Side-chain swaps in a nanobody against a histidine phosphatase family protein

The target, a histidine phosphatase family protein from Candidatus Thorarchaeota: MFEYVQERESTSPLTTRTMVYVIIIGESDKDDPEKLSERGENQVTEIAMSRVVAGVRRIYSATSKLALSTSKILAEEFTAKIQKRKCLDDVNIGKKSDTHQALLEMWKNEEYEPNDGESFVLARERFGECMNEIASKHSGDVFAVVTHPLIGVLFHSLVTAAPLDIDNWLSSGYASCASYEFSRKGWSEVMPTDNSYLSDPTSVADGYPEGHFD

The starting nanobody: QVQLVESGGALVQPGGSLRLSCAASGFTFSNYIMRWYRQAPGKEREWVAGISFTGLSSSYEDSVKGRFTISRDDARNTVYLQMNSLKPEDTAVYYCAAHLVRRTSPSESYTYWGQGTQVTVSS

The two are predicted to dock like this:
Amino acid sequence: MFEYVQERESTSPLTTRTMVYVIIIGESDKDDPEKLSERGENQVTEIAMSRVVAGVRRIYSATSKLALSTSKILAEEFTAKIQKRKCLDDVNIGKKSDTHQALLEMWKNEEYEPNDGESFVLARERFGECMNEIASKHSGDVFAVVTHPLIGVLFHSLVTAAPLDIDNWLSSGYASCASYEFSRKGWSEVMPTDNSYLSDPTSVADGYPEGHFD
Amino acid sequence: QVQLVESGGALVQPGGSLRLSCAASGFTFSNYIMRWYRQAPGKEREWVAGISFTGLSSSYEDSVKGRFTISRDDARNTVYLQMNSLKPEDTAVYYCAAHLVRRTSPSESYTYWGQGTQVTVSS
């Protein structure tokens, strides 16, 4: 039982508040970015066994191979069902020759729309609406969402009203977990994202050379 | 026409308190996150505090945490910044900003800025 989510002690009705764990994919392989690395698999196994996430019988997953692989490891330990949702996918940065340049422009201007992609503003709206829809079907319940670091930071900014900061994305941990509460009034943060419980934690920054985004 | 109008900036002594207000008009206030920024002379504008469009969550830059409180009153389309235990380092022009999170009209811009109000904390 989580410190932040409790049933009443006696025969009282369950709370009407909805809890969600937002779990970030494990680290990807350096040679195959669609595959979990050995460390990434270990990271996801560690969170699955850690009791950080409890009470989950349903996992809503982004559709990437990384998200599904992460979800599969979690679902086995949780005895949970996986349901894919395209609206939980990472930010669509479109089709182009230079992903690095597109990201730089998007971080400079949240309204920047890469060709065949979406801006941070549009991605955040899509993900937030998706989260609202899922949570509304889980009144008084707990579920998990598996998604990517960048879209996770956008949702955090939506909920907390903190501005986007590229350093928050770069410091986002693989196999990290945050929790949020949904009510009629909207979303609030319960536990900030954390992967310090892992034996070998890594972050988005570890996948880039020092100074890559200066 | 869209307006964000800050008020309440003043000269105060260190340790003093001040309450800033930002009155919004011309857009659907409840669709927006509201934030305060500040800009000291010779420095870049920096974020100070934010409050979610629902009002359920607020967040603060580390140097003001525990001293400043952001709040919103959607009935009056107004966001506030209560500033306590003011320090000379808090001297700046303070700006409010609105950031769209729920589009209900195609004419809504993603970001609106106010003109700023001067806060001076004299040592």

The site centres on target residues Leu158 to Pro163, where a helix runs into a loop, with further contacts at Lys185, Gly186, Glu111, Val121 and Glu125. Numbering is sequential along each chain, not by an antibody scheme. All structures and binding changes here are computed predictions, not observations. Each variant is built on the best design so far, called the reference.

Binder His99, in CDR3, has no steady target contact. How does H99D change predicted binding? It erodes it. The variant cannot be placed reliably on the target, and contacts do not explain the loss.

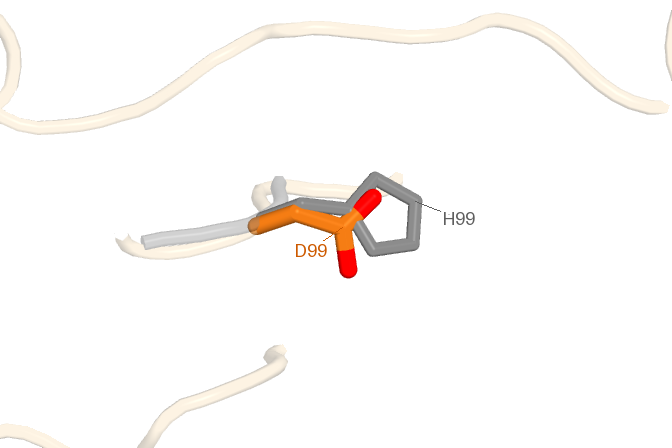
H99D, with the old side chain gray and the new orange; target residues, blue in close-ups, are too distant to appear here. Only one of the repeated predictions is pictured each time, with dashes for its possible hydrogen bonds; a bond that most other predictions lack is treated as absent in the text.

Binder Ser59, in CDR2, hydrogen-bonds to the backbone of target Thr160 and Ala162. Is the S59K variant predicted to bind more tightly or more loosely than the reference? Far more loosely. No dependable binding geometry emerges; lysine is probably too long to reproduce serine's close-range bonds.

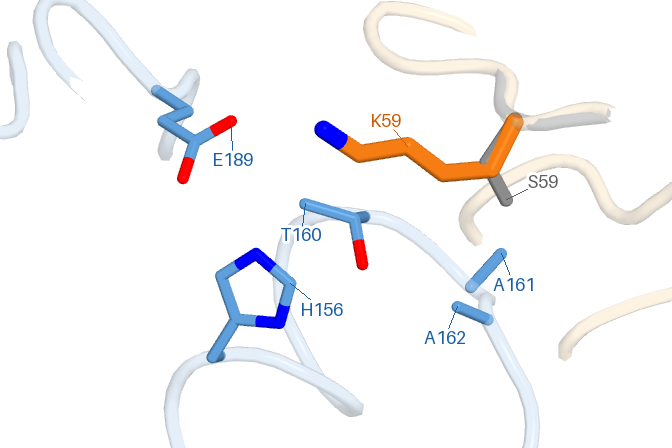
S59K overlaid on the reference pose, near target Thr160, Ala161 and Ala162.

Binder Ser57, also in CDR2, hydrogen-bonds to the backbone of target Val159. Does S57W impair modelled binding? Yes, severely. The complex becomes uncertain, plausibly because a bulky indole cannot fit where a small hydroxyl meets the target's main chain.

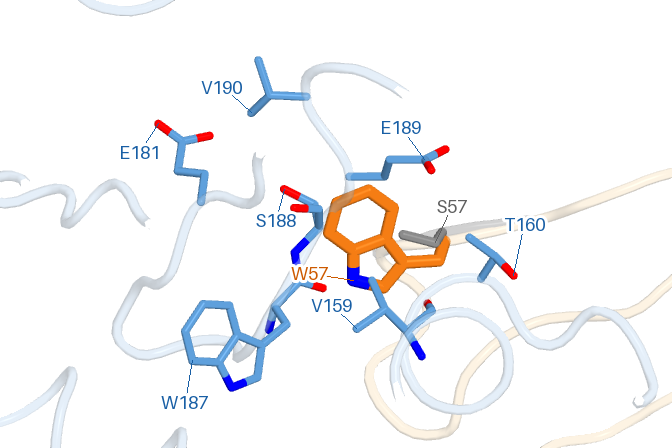
S57W overlaid on the reference pose, near target Val159, Thr160 and Trp187.

Binder Ser52, in CDR2, grazes target Leu158, Val159 and Ala161. What happens to predicted affinity with S52F? It falls sharply, and the nanobody finds no convincing placement. Light contact need not mean spare room, and the ring may crowd the end of the helix.

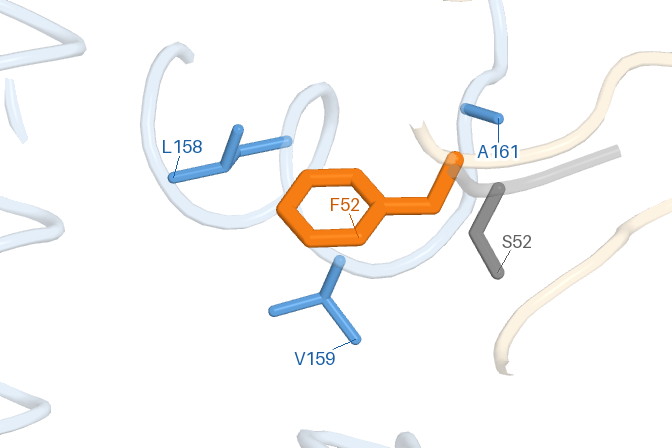
S52F beside target Leu158, Val159 and Ala161.

Binder Ile33, in CDR1, rests against target Leu158 and Ala161, while binder Ser58, between the two backbone-bonding serines, brushes target Thr160. After I33L+S57L+S58D+S59L, is the nanobody expected to bind more or less avidly? Far less avidly, it seems, with no reliable fit. Losing both bonding hydroxyls is a likely cause, though no swap is isolated.

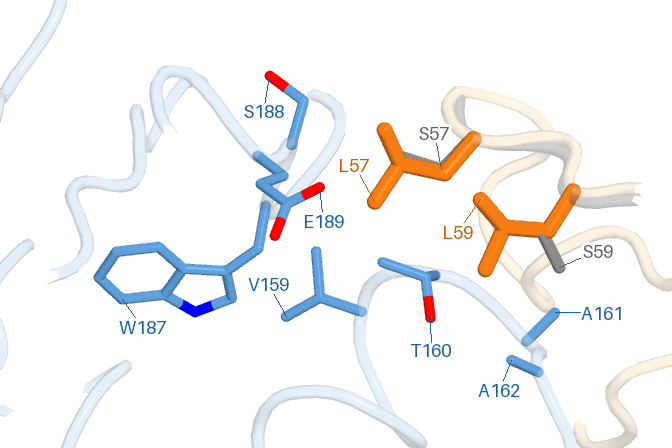
S57L and S59L overlaid on the reference pose, near target Val159, Thr160 and Ala162.

In the binder's CDR2, Ile51 grazes target Ala161 and Leu56 lies against target Lys185 and Gly186; in CDR3, the Arg103 backbone hydrogen-bonds to target Glu125. Which is predicted to bind more tightly, I33L+I51V+L56I+R103F or the reference? The variant, which becomes the reference.

Phe103 now packs against target Val121, Leu122 and Glu125. Leu33 keeps only target Ala161, which Val51 still grazes, and Ile56 keeps only target Lys185. Binder Ser57 moves its bond to the backbone of target Trp187, and binder Ser59 settles against target Thr160. Better packing may explain the gain, but no single swap can take the credit.

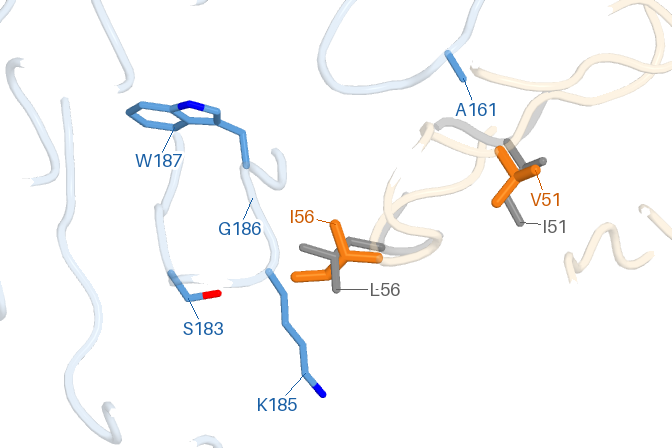
L56I and I51V with target Ala161, Lys185, Gly186 and Trp187.

Binder Arg35, in CDR1, hydrogen-bonds to the backbone of target Ala161 and Ala162 and leans on Pro163. How does R35Y change computed binding? It erodes it badly, leaving the placement unresolved. A rigid phenol presumably cannot match arginine's reach and multiple hydrogen-bond donors.

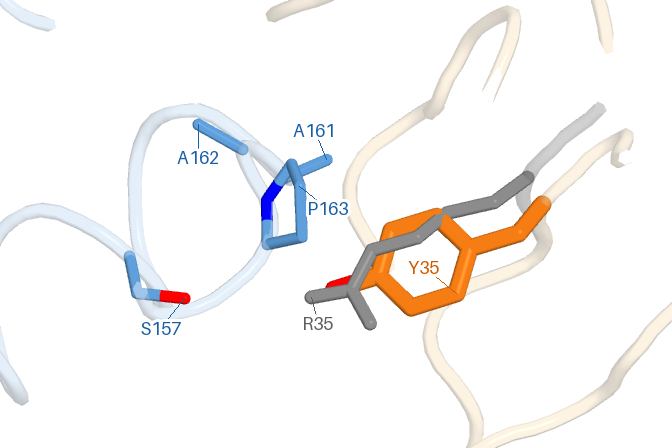
R35Y with target Ser157, Ala161, Ala162 and Pro163.

Binder Thr54, in CDR2, packs against target Lys185 and bonds to its backbone, and binder Tyr110, in CDR3, lies on target Glu111 and Val121. Binder Ser52 skims target Val159 and Ala161, while binder His99 has no steady partner. Is S52H+T54I+H99D+Y110K predicted to bind more tightly or more loosely? Far more loosely, with no trustworthy complex. H99D already scores poorly alone, and crowding at 52 or losing the Thr54 hydroxyl may add to the cost.

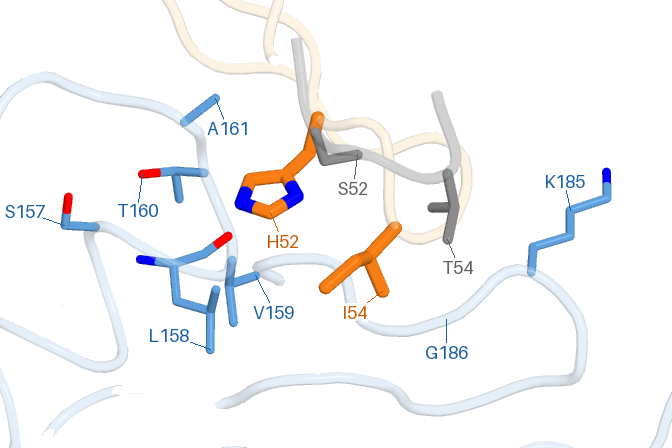
S52H and T54I with target Val159, Ala161 and Lys185.

Binder Phe103 covers target Val121, Leu122 and Glu125. Does F103N impair predicted binding? No, it stays about the same, and the reference is kept. Asn103 only brushes target Glu125, which suggests that the ring's packing is dispensable.

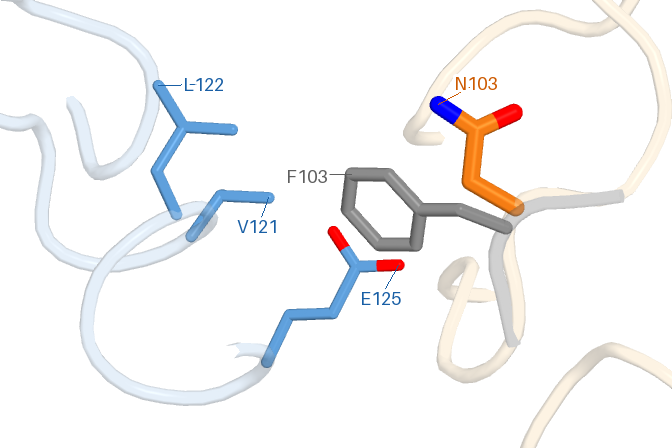
F103N beside target Val121, Leu122 and Glu125.

Binder Ser52 and Ser58 lightly touch the target's central stretch, while binder Phe103 and Tyr110 both meet target Val121. What happens to computed affinity with S52I+S58F+F103N+Y110F? It falls steeply, and no clear docking emerges. Since F103N is tolerated alone, added bulk in CDR2 or the missing tyrosine hydroxyl is the likelier cause.

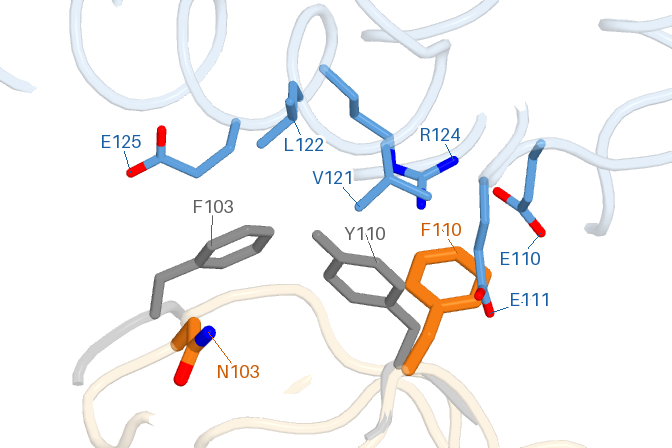
Y110F and F103N overlaid on the reference pose, near target Glu111, Val121 and Glu125.

Binder Gly50, in CDR2, just reaches target Thr160 and Ala161; binder Arg35 and Thr54 bond to target backbone, and binder Tyr110 rests on target Glu111 and Val121. After R35T+G50L+T54F+Y110F, is binding expected to be more or less avid? Much less avid, with no credible placement. Lost hydrogen bonds and crowding at 50 could both contribute, but the effects cannot be separated.

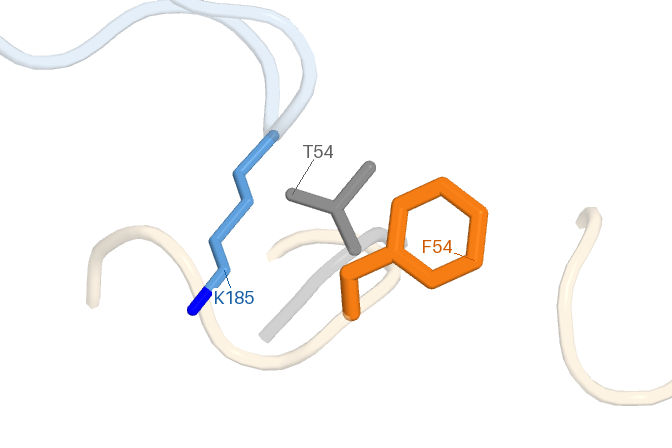
T54F overlaid on the reference pose, beside target Lys185.

Binder Thr111, in CDR3, makes glancing contact with target Glu111. Which is predicted to bind more tightly, T111Y or the reference? Neither; they look equivalent, so threonine stays. The new ring packs against target Glu111, but covering a charged, flexible side chain may bring little benefit.

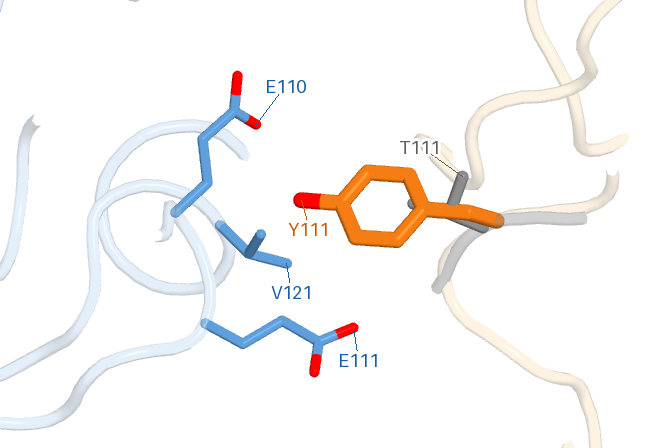
T111Y with target Glu110, Glu111 and Val121.

Binder Val51 grazes target Ala161, binder Thr54 and Ile56 press on target Lys185, and binder Phe103 lies along the helix bearing target Glu125. How does V51I+T54S+I56L+F103R change modelled binding? It erodes it.

The three restored residues resume their starting contacts. Binder Ser57 returns to target Val159, and binder Ser59 loses its packing against target Thr160. Ser54 keeps the backbone bond to target Lys185 but no longer packs there, so threonine's methyl group may matter, although that swap is not tested alone.

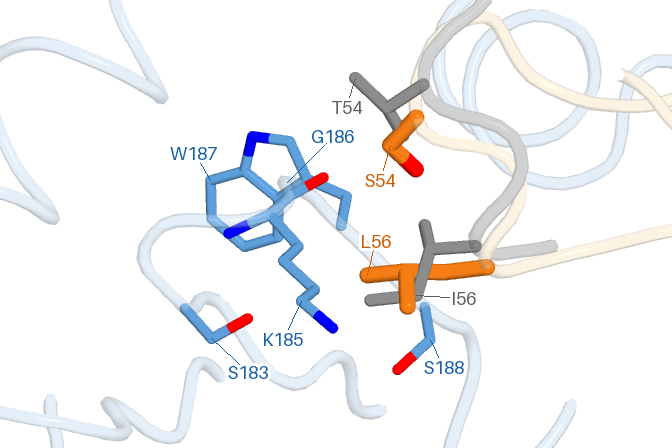
I56L and T54S with target Lys185, Gly186 and Trp187.

Binder Leu100, in CDR3, only brushes target Arg124. Is L100P predicted to bind more tightly or more loosely? More tightly, and it becomes the reference. The Pro100 backbone hydrogen-bonds to target Arg124, and the backbone of binder Thr111 to target Glu111. Proline may hold the loop in a shape that presents these groups. That apparently outweighs binder Tyr110 leaving target Val121, and binder Arg35 coming near the likewise positive target Arg124.

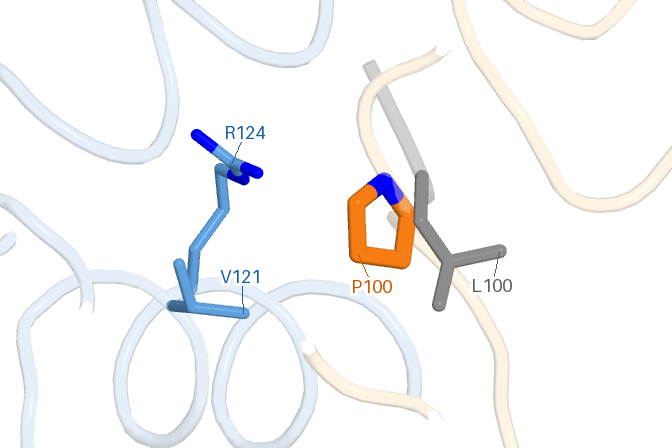
L100P beside target Val121 and Arg124.

Binder Val51 still sits at the edge of target Ala161. Does V51I alone impair predicted binding? No, it improves it, and the swap is kept. Ile51 touches that alanine just as lightly, so its contacts do not explain the gain. Valine arrived in a successful group of swaps and isoleucine returned in an unsuccessful one, so a group's outcome can mislead about its members.

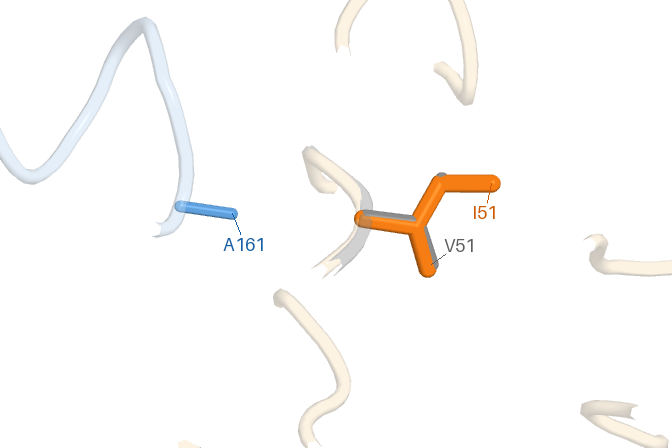
V51I beside target Ala161.

This variant is the best overall, differing from the start by I33L+L56I+L100P+R103F, and is predicted to bind far better than the starting nanobody: QVQLVESGGALVQPGGSLRLSCAASGFTFSNYLMRWYRQAPGKEREWVAGISFTGISSSYEDSVKGRFTISRDDARNTVYLQMNSLKPEDTAVYYCAAHPVRFTSPSESYTYWGQGTQVTVSS

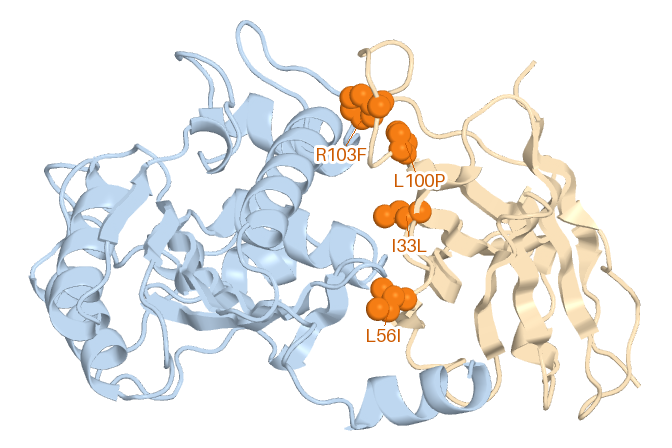
The final complex, with the target pale blue, the binder pale orange and side chains that differ from the start as orange spheres.

The predictions favor a binder that hydrogen-bonds to this target's backbone. Binder Arg35 supplies a long donor for target Ala161 and Ala162, and also bonds to target Ser157. Small hydroxyl side chains suit binder positions 54, 57 and 59, reaching target Lys185, Trp187 and the Thr160/Ala162 pair, respectively. Nonpolar packing surrounds these bonds: binder Leu33, Trp47 and Val101 on the central stretch, and Ile56 on target Lys185. Isoleucine is preferred to valine at binder position 51.

In CDR3, the predictions favor proline at 100, facing target Arg124. In the final model, binder Arg102 forms a salt bridge with target Glu129, and binder Tyr110 and Thr111 engage target Glu111. Binder position 103 tolerates asparagine, and 111 tyrosine. The predictions argue against aspartate at 99, replacing Arg35, and bulky side chains at 52, 57 or 59.